# Fitting a minibinder to molybdopterin converting factor subunit 1

The target is molybdopterin converting factor subunit 1 from Gammaproteobacteria, a sulfur carrier in molybdenum cofactor synthesis. Its site consists mostly of strands and loops, with hydrophobic side chains lying beside polar groups.

Target sequence: MTNKTKQTQTSASKFSLHLLYFASLADTLGRPSETLTPNKNITSVAELRQYLQQHDSRWASAAQGATILCAVNQTVARDDTPLRNGDEVAFFPPVTGG

Starting minibinder, 69 residues: DFIEEFLEEVERAASGSSREMRYARRLARSFIDMARELVEENGDEEAARRLLETMREVFEDLKRRARRR

The predicted pose of the binder on its target:
Amino acid sequence: MTNKTKQTQTSASKFSLHLLYFASLADTLGRPSETLTPNKNITSVAELRQYLQQHDSRWASAAQGATILCAVNQTVARDDTPLRNGDEVAFFPPVTGG
Amino acid sequence: DFIEEFLEEVERAASGSSREMRYARRLARSFIDMARELVEENGDEEAARRLLETMREVFEDLKRRARRR
């Protein structure tokens, strides 16, 4: 069904992101932060969301029914915000107003 | 108005010189800028309020992280 999973160099995944999880999101994911080293390039916030949801069922659960807001390098980001190697991406829980 | 009230909250809550509080101040500035755009460009006060409420939760978490050691 394809050779998509190994299109990039087999040993050279240099791309990494520092992910931060705040407040109740950290509890839901079981960790306050992680370093993500995906096997493929992730070039935007939208791609990062899809990657995380596909690779972590807790992430998929947390995103169901609400948008998880994020910031890239301390600036509130949009889905089309580009990502570069070494970026810090912070995720924030959805507001539960009532 | 509620954005100015939030700015005063930030100045009070993030007045320290720790790395966590500097991070919080920088992040809050970005949240405030976006909240102002939501009101001024879109007239969407509700979205702006939700955004700042998220930042309040983040502030509390950063304060807890700063105090854990």

The binder meets the site with two helices. Helix 2 lies along target Q74, T75 and V76, helix 3 runs past target A23 and V95, and both touch target F22, L69 and F92.

All structures and binding outcomes here are computed predictions, not measurements. Each mutant is made from the baseline, the best design so far, and compared with it. Replacements are always in the binder.

## Mutant 1: R50→E and V58→I

In helix 3, binder R50 grazes target V95, while binder V58 rests on target F22 and F92. The complex bearing both replacements is predicted to be looser than the baseline complex, so neither is kept.

The new side chains have the same partners as the old. Isoleucine may crowd the two rings, but the contacts do not show which replacement is responsible.

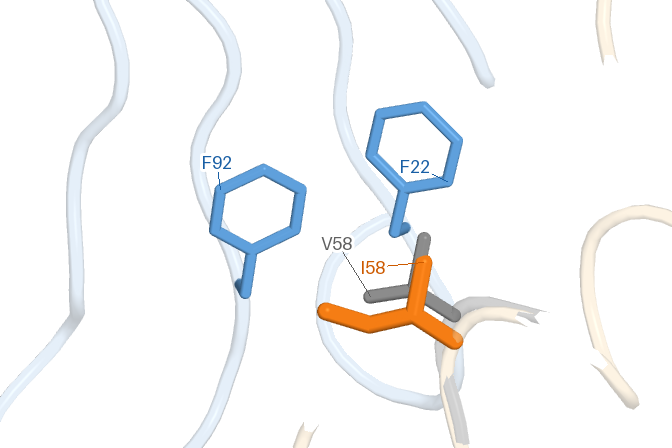
V58→I beside target F22 and F92, with the old side chain gray, the new one orange and target residues blue. The close-ups each come from a single predicted structure, whose polar contacts are dashed; the text goes by what most predictions agree on, which may be fewer bonds.

## Mutant 2: S15→E and M34→Y

Binder S15 lies in a loop without a lasting target contact, and M34 in helix 2 touches target V76. The predicted hold on the target after this change is neither tighter nor looser, and the baseline stands.

Binder E15 finds no partner, while Y34 still meets target V76. The ring seems to offer nothing that methionine does not already supply.

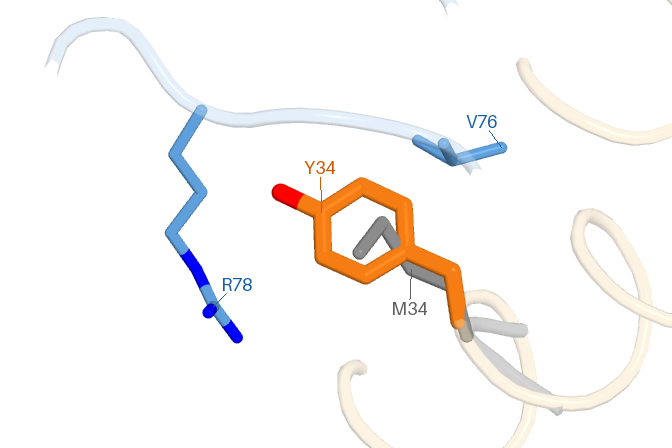
M34→Y with target V76 and R78.

## Mutant 3: L51→M, T54→W, D61→E and L62→F

Along helix 3, binder L51, T54 and L62 touch target L69, F92 and F22, respectively. Binder D61 lies against target F22 and A23 and hydrogen-bonds to the A23 backbone. Predicted affinity for this mutant drops sharply, and it is discarded.

The binder can no longer be placed reliably, so its new contacts are unknown. Tryptophan may be too bulky, or the longer glutamate may misalign the backbone bond, but the four effects cannot be separated.

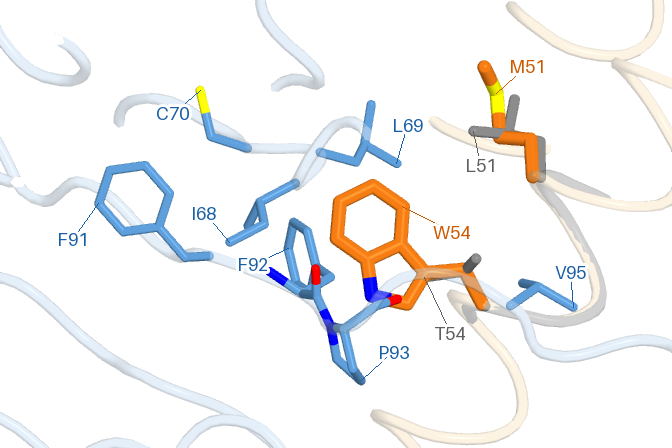
T54→W and L51→M laid onto the baseline pose, near target L69, F92, P93 and V95.

## Mutant 4: M34→Y

Binder M34, which lies against target V76, is now replaced alone. Introducing M34→Y is expected to leave binding intact, and the baseline keeps methionine.

Tyrosine again touches target V76. As in mutant 2, the position appears to have room for a ring without profiting from it.

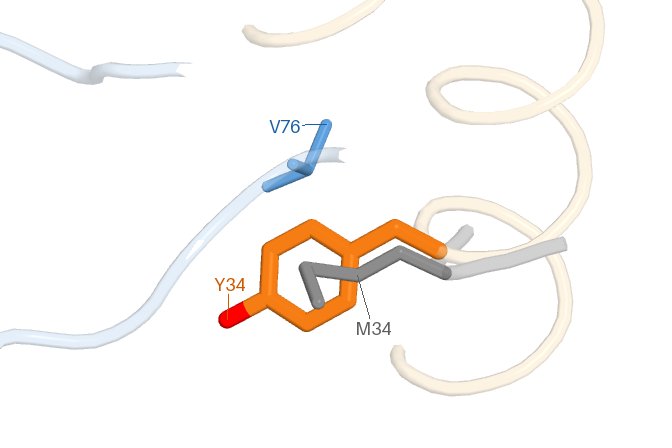
M34→Y next to target V76.

## Mutant 5: G16→S, R50→E, E53→R and T54→I

Binder G16 is a loop residue with no regular target partner. In helix 3, R50 brushes target V95, E53 rests against it, and T54 meets target F92. Modelled binding after these replacements remains comparable, so none is carried forward.

Binder E50 now lies against target V95, and I54 spans target F92 and V95. Binder S16 and R53 have no lasting contact, and binder Y23 loses its hydrogen bond to target E88. Gains and losses may cancel.

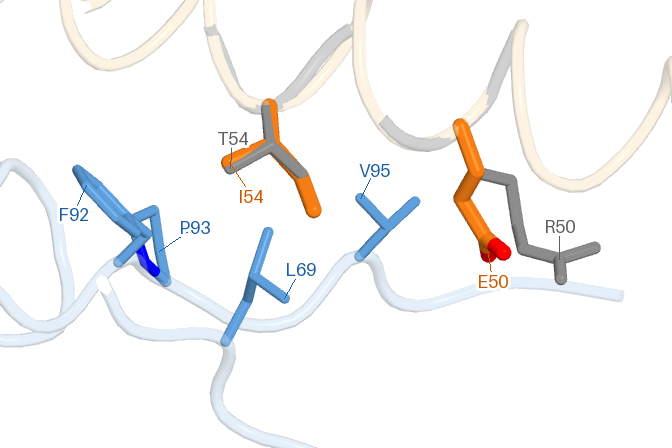
T54→I and R50→E with target L69, F92, P93 and V95.

## Mutant 6: R26→L and D61→N

Binder R26 in helix 2 touches and hydrogen-bonds to target Q74, while binder D61 bonds to the backbone of target A23. The complex bearing this pair is predicted to be far looser than the baseline complex, and the pair is dropped.

No dependable bound structure emerges. Leucine's side chain cannot form hydrogen bonds, and asparagine lacks aspartate's charge, so either polar anchor may have been weakened.

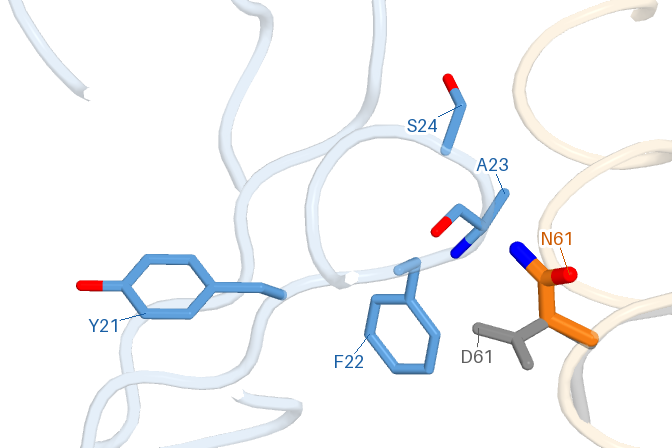
D61→N superimposed on the baseline pose, with target Y21, F22, A23 and S24.

## Mutant 7: L7→R and M34→E

Binder L7 in helix 1 makes no sustained contact, whereas M34 touches target V76. The predicted effect of this change is a tighter hold, and both replacements enter the baseline.

Binder E34 keeps the contact with target V76 and adds a salt bridge to target R78. Glutamate suits these neighbours, offering methylene groups to the valine and a negative charge to the arginine. Binder R7 remains outside the interface, so the bridge is the likelier explanation, although it is not tested alone.

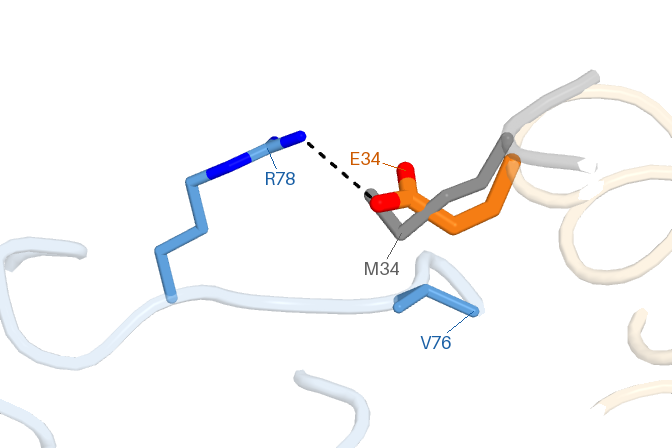
M34→E with target V76 and R78.

## Mutant 8: R50→Q

Binder R50 only skims target V95. Predicted affinity for the R50→Q mutant stays about the same, and the baseline is unchanged.

Glutamine makes the same faint contact, suggesting that the positive charge contributes little here.

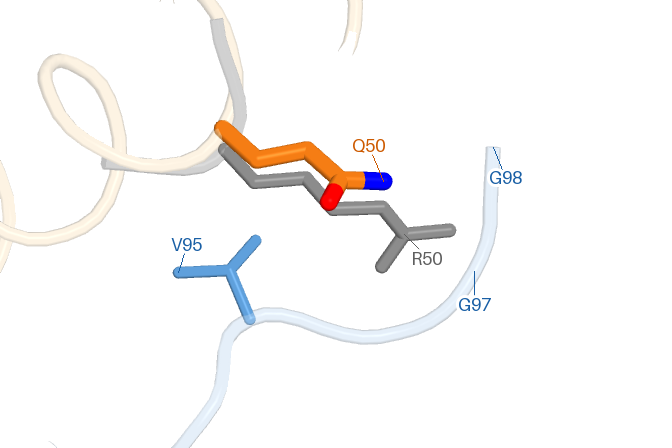
R50→Q near target V95, G97 and G98.

## Mutant 9: Y23→D and L27→I

In helix 2, binder Y23 covers target L20, F22 and Q74 and hydrogen-bonds to target E88. Binder L27 touches target Q74 and F92. Introducing both replacements is expected to lower binding greatly, so they are discarded.

Binder I27 retains leucine's partners, but D23 makes only a hydrogen bond to target Q74. Binder D61 and R65 also lose their bonds to the backbone of target A23 and Y21. Trading a broad ring for a short acid plausibly unsettles both helices, though isoleucine may contribute.

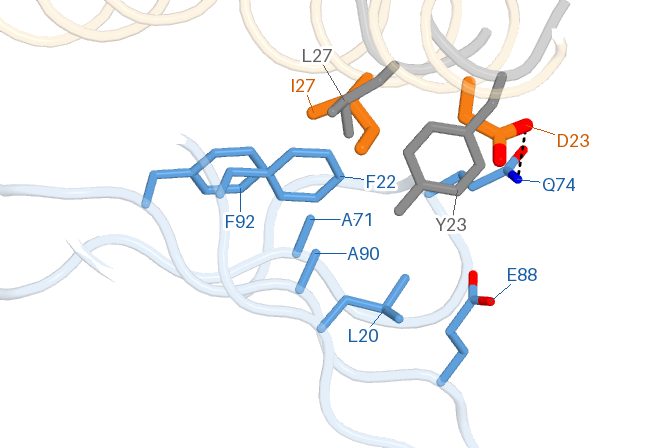
Y23→D and L27→I with target L20, F22, Q74, E88 and F92.

## Mutant 10: F31→L, L51→V, E57→D and L62→A

Binder F31 in helix 2 sits against target V76 and F92. In helix 3, L51 meets target L69, E57 grazes target A23 and P93, and L62 meets target F22. Computed binding after these replacements deteriorates severely, and the baseline stands.

The bound arrangement is too uncertain to read. Every replacement shrinks a side chain, so lost hydrophobic packing is a reasonable inference.

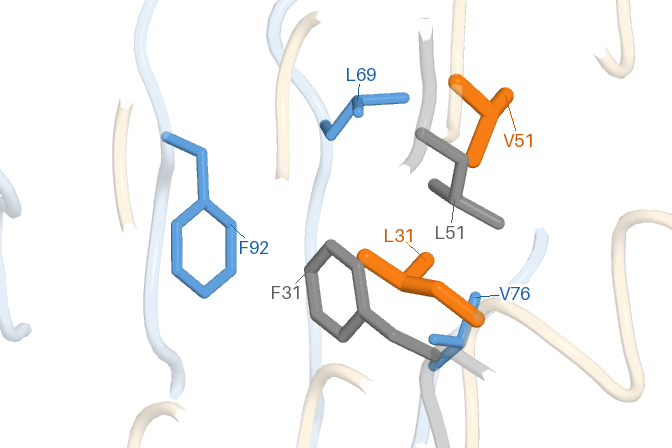
F31→L and L51→V with target L69, V76 and F92.

## Mutant 11: E57→Q

Binder E57 lightly touches target A23 and P93. The complex bearing E57→Q is predicted to be about as tight as the baseline complex, and the replacement is not kept.

Glutamine brushes the same residues and target V95. These marginal contacts apparently need no negative charge.

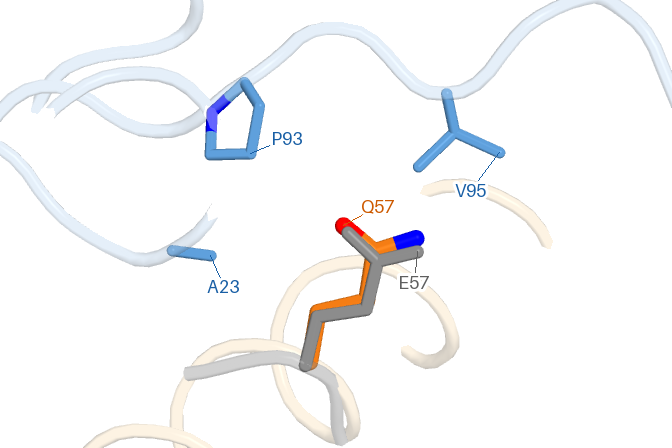
E57→Q beside target A23, P93 and V95.

## Mutant 12: T54→I and F59→L

In this baseline, binder T54 touches target L69 and F92, while F59, also in helix 3, has no persistent target contact. The change gives a tighter predicted hold, and both replacements are carried forward.

Binder I54 keeps both partners, and L59 gains none. Isoleucine lacks threonine's hydroxyl and probably suits these nonpolar neighbours better. However, T54→I brings no net gain among the replacements of mutant 5, and F59→L could help indirectly.

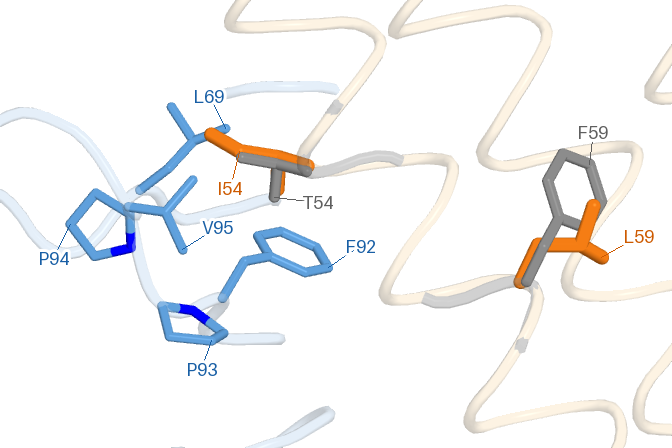
T54→I and F59→L with target L69, F92, P93, P94 and V95.

## Mutant 13: Y23→I and R65→I

Binder Y23 contacts target L20, F22, Q74 and E88. Binder R65 in helix 3 lies on target F22 and hydrogen-bonds to the backbone of target Y21. Predicted affinity for this mutant goes down, and it is set aside.

Binder I23 merely grazes target Q74, I65 has no stable partner, and I54 slips off target L69. Isoleucine seems to lack both the reach and the polar tips that serve positions 23 and 65.

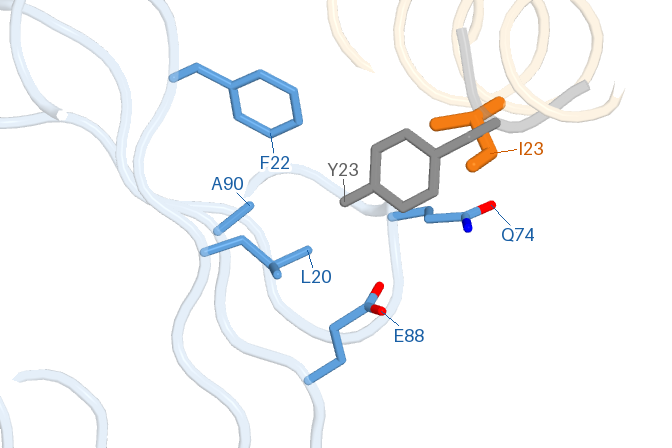
Y23→I with target L20, F22, Q74, E88 and A90.

## Mutant 14: R68→A

Binder R68, near the end of helix 3, has no consistent contact with the target. Introducing R68→A is expected to raise binding, and this mutant becomes the baseline.

Alanine makes no lasting contact either, so the interface does not explain the gain. An effect on helix stability or overall charge is possible.

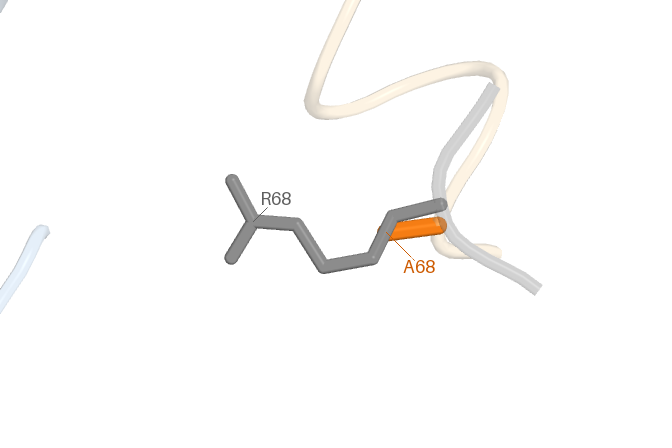
R68→A, with no target residue near enough to draw.

## Mutant 15: E57→Q

Binder E57 now skims target A23 and V95. Modelled binding after E57→Q remains comparable, and the baseline retains glutamate.

Glutamine lightly touches target A23, P93 and V95, as in mutant 11. Again the charge seems dispensable.

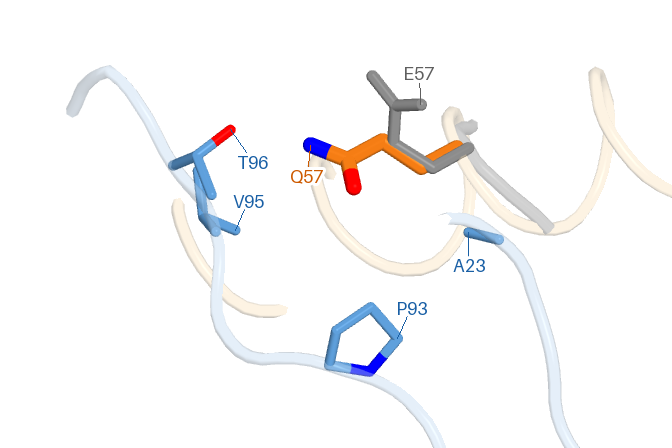
E57→Q near target A23, P93, V95 and T96.

## Mutant 16: R50→Q, L52→F, M55→F and E57→Q

In helix 3, binder R50 grazes target V95, E57 grazes target A23 and V95, and L52 and M55 lack regular target partners. The complex bearing all four replacements is predicted to be tighter, and they join the baseline.

Binder Q50 settles against target V95, Q57 brushes target A23 and P94, and neither phenylalanine steadily engages the target. Each glutamine makes little difference alone on earlier baselines, so the rings may help by adjusting the binder's own packing, or the replacements may work together.

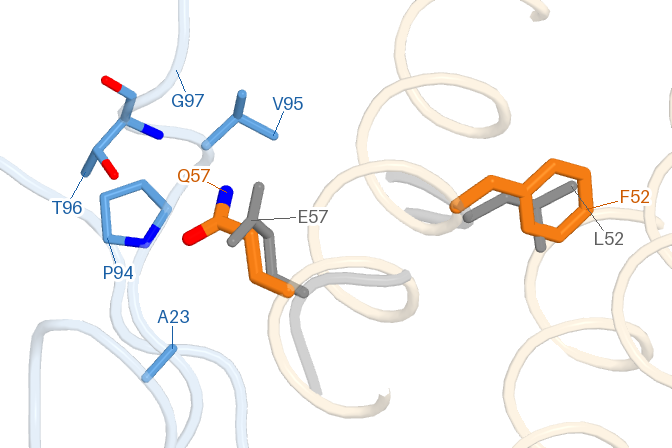
E57→Q and L52→F with target A23, P94, V95, T96 and G97.

## Mutant 17: L27→A, E34→L, E37→K and D61→E

Binder L27 touches target Q74 and F92. Binder E34 meets target V76 and, like E37 one turn along helix 2, forms a salt bridge with target R78. Binder D61 bonds to the backbone of target A23. The predicted hold after this change is far looser, and the baseline stands.

No trustworthy placement is available to inspect. Alanine probably leaves a gap, both acidic partners of target R78 disappear, and lysine may repel that arginine. D61→E also occurs in mutant 3, but its own effect remains unresolved.

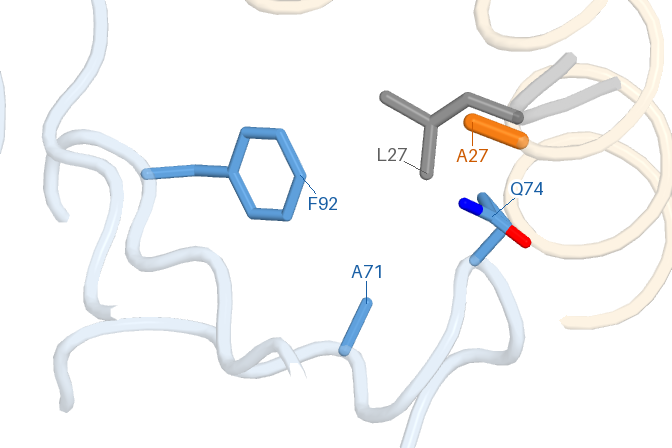
L27→A with target A71, Q74 and F92.

## Mutant 18: I54→F and R65→L

Binder I54 rests on target F92 and V95, while binder R65 engages target F22 and the backbone of target Y21. Predicted affinity for this mutant falls steeply, and neither replacement is kept.

Its position on the target is uncertain. Phenylalanine may overfill position 54, as suspected for tryptophan, and leucine cannot supply arginine's side-chain hydrogen bond.

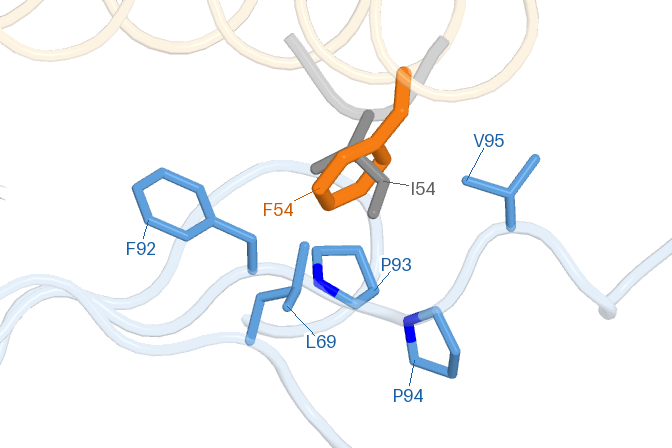
I54→F with target L69, F92, P93, P94 and V95.

## What the target asks of a binder

The best design is mutant 16, whose predicted binding is far better than that of the start and whose interface is modelled with confidence. It carries L7→R, M34→E, R50→Q, L52→F, T54→I, M55→F, E57→Q, F59→L and R68→A.

Final sequence: DFIEEFREEVERAASGSSREMRYARRLARSFIDEARELVEENGDEEAARQLFEIFRQVLEDLKRRARAR

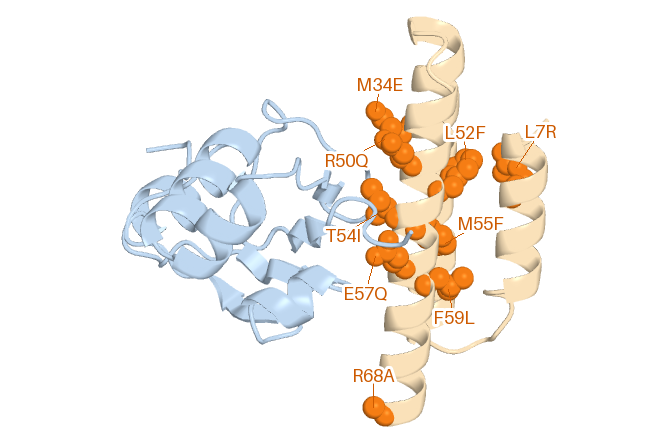
The final complex, with the target pale blue, the binder pale orange and side chains that differ from the start as orange spheres.

The predictions favor a closely fitted hydrophobic center, where binder L27, F31, L51, I54, V58 and L62 cover target F22, L69, V76, F92 and V95. Binder Y23 extends this patch to target L20 while offering a hydroxyl to target E88.

Around that center, they favor matched polar groups. Acidic binder residues at 34 and 37 pair with target R78, and binder R26 bonds to target Q74. Binder S30, D61 and R65 bond to the target backbone at V76, A23 and Y21, respectively. Binder positions 50 and 57 tolerate neutral glutamine, and R68→A shows that a position outside the interface can improve predicted binding.

Because the losses all come from combined replacements, the cautions about individual positions are inferences. The predictions argue against shrinking the central hydrophobic side chains, placing an aromatic ring at binder position 54, removing the acids facing target R78, or giving up the hydrogen-bonding side chains of binder Y23, R26, D61 and R65.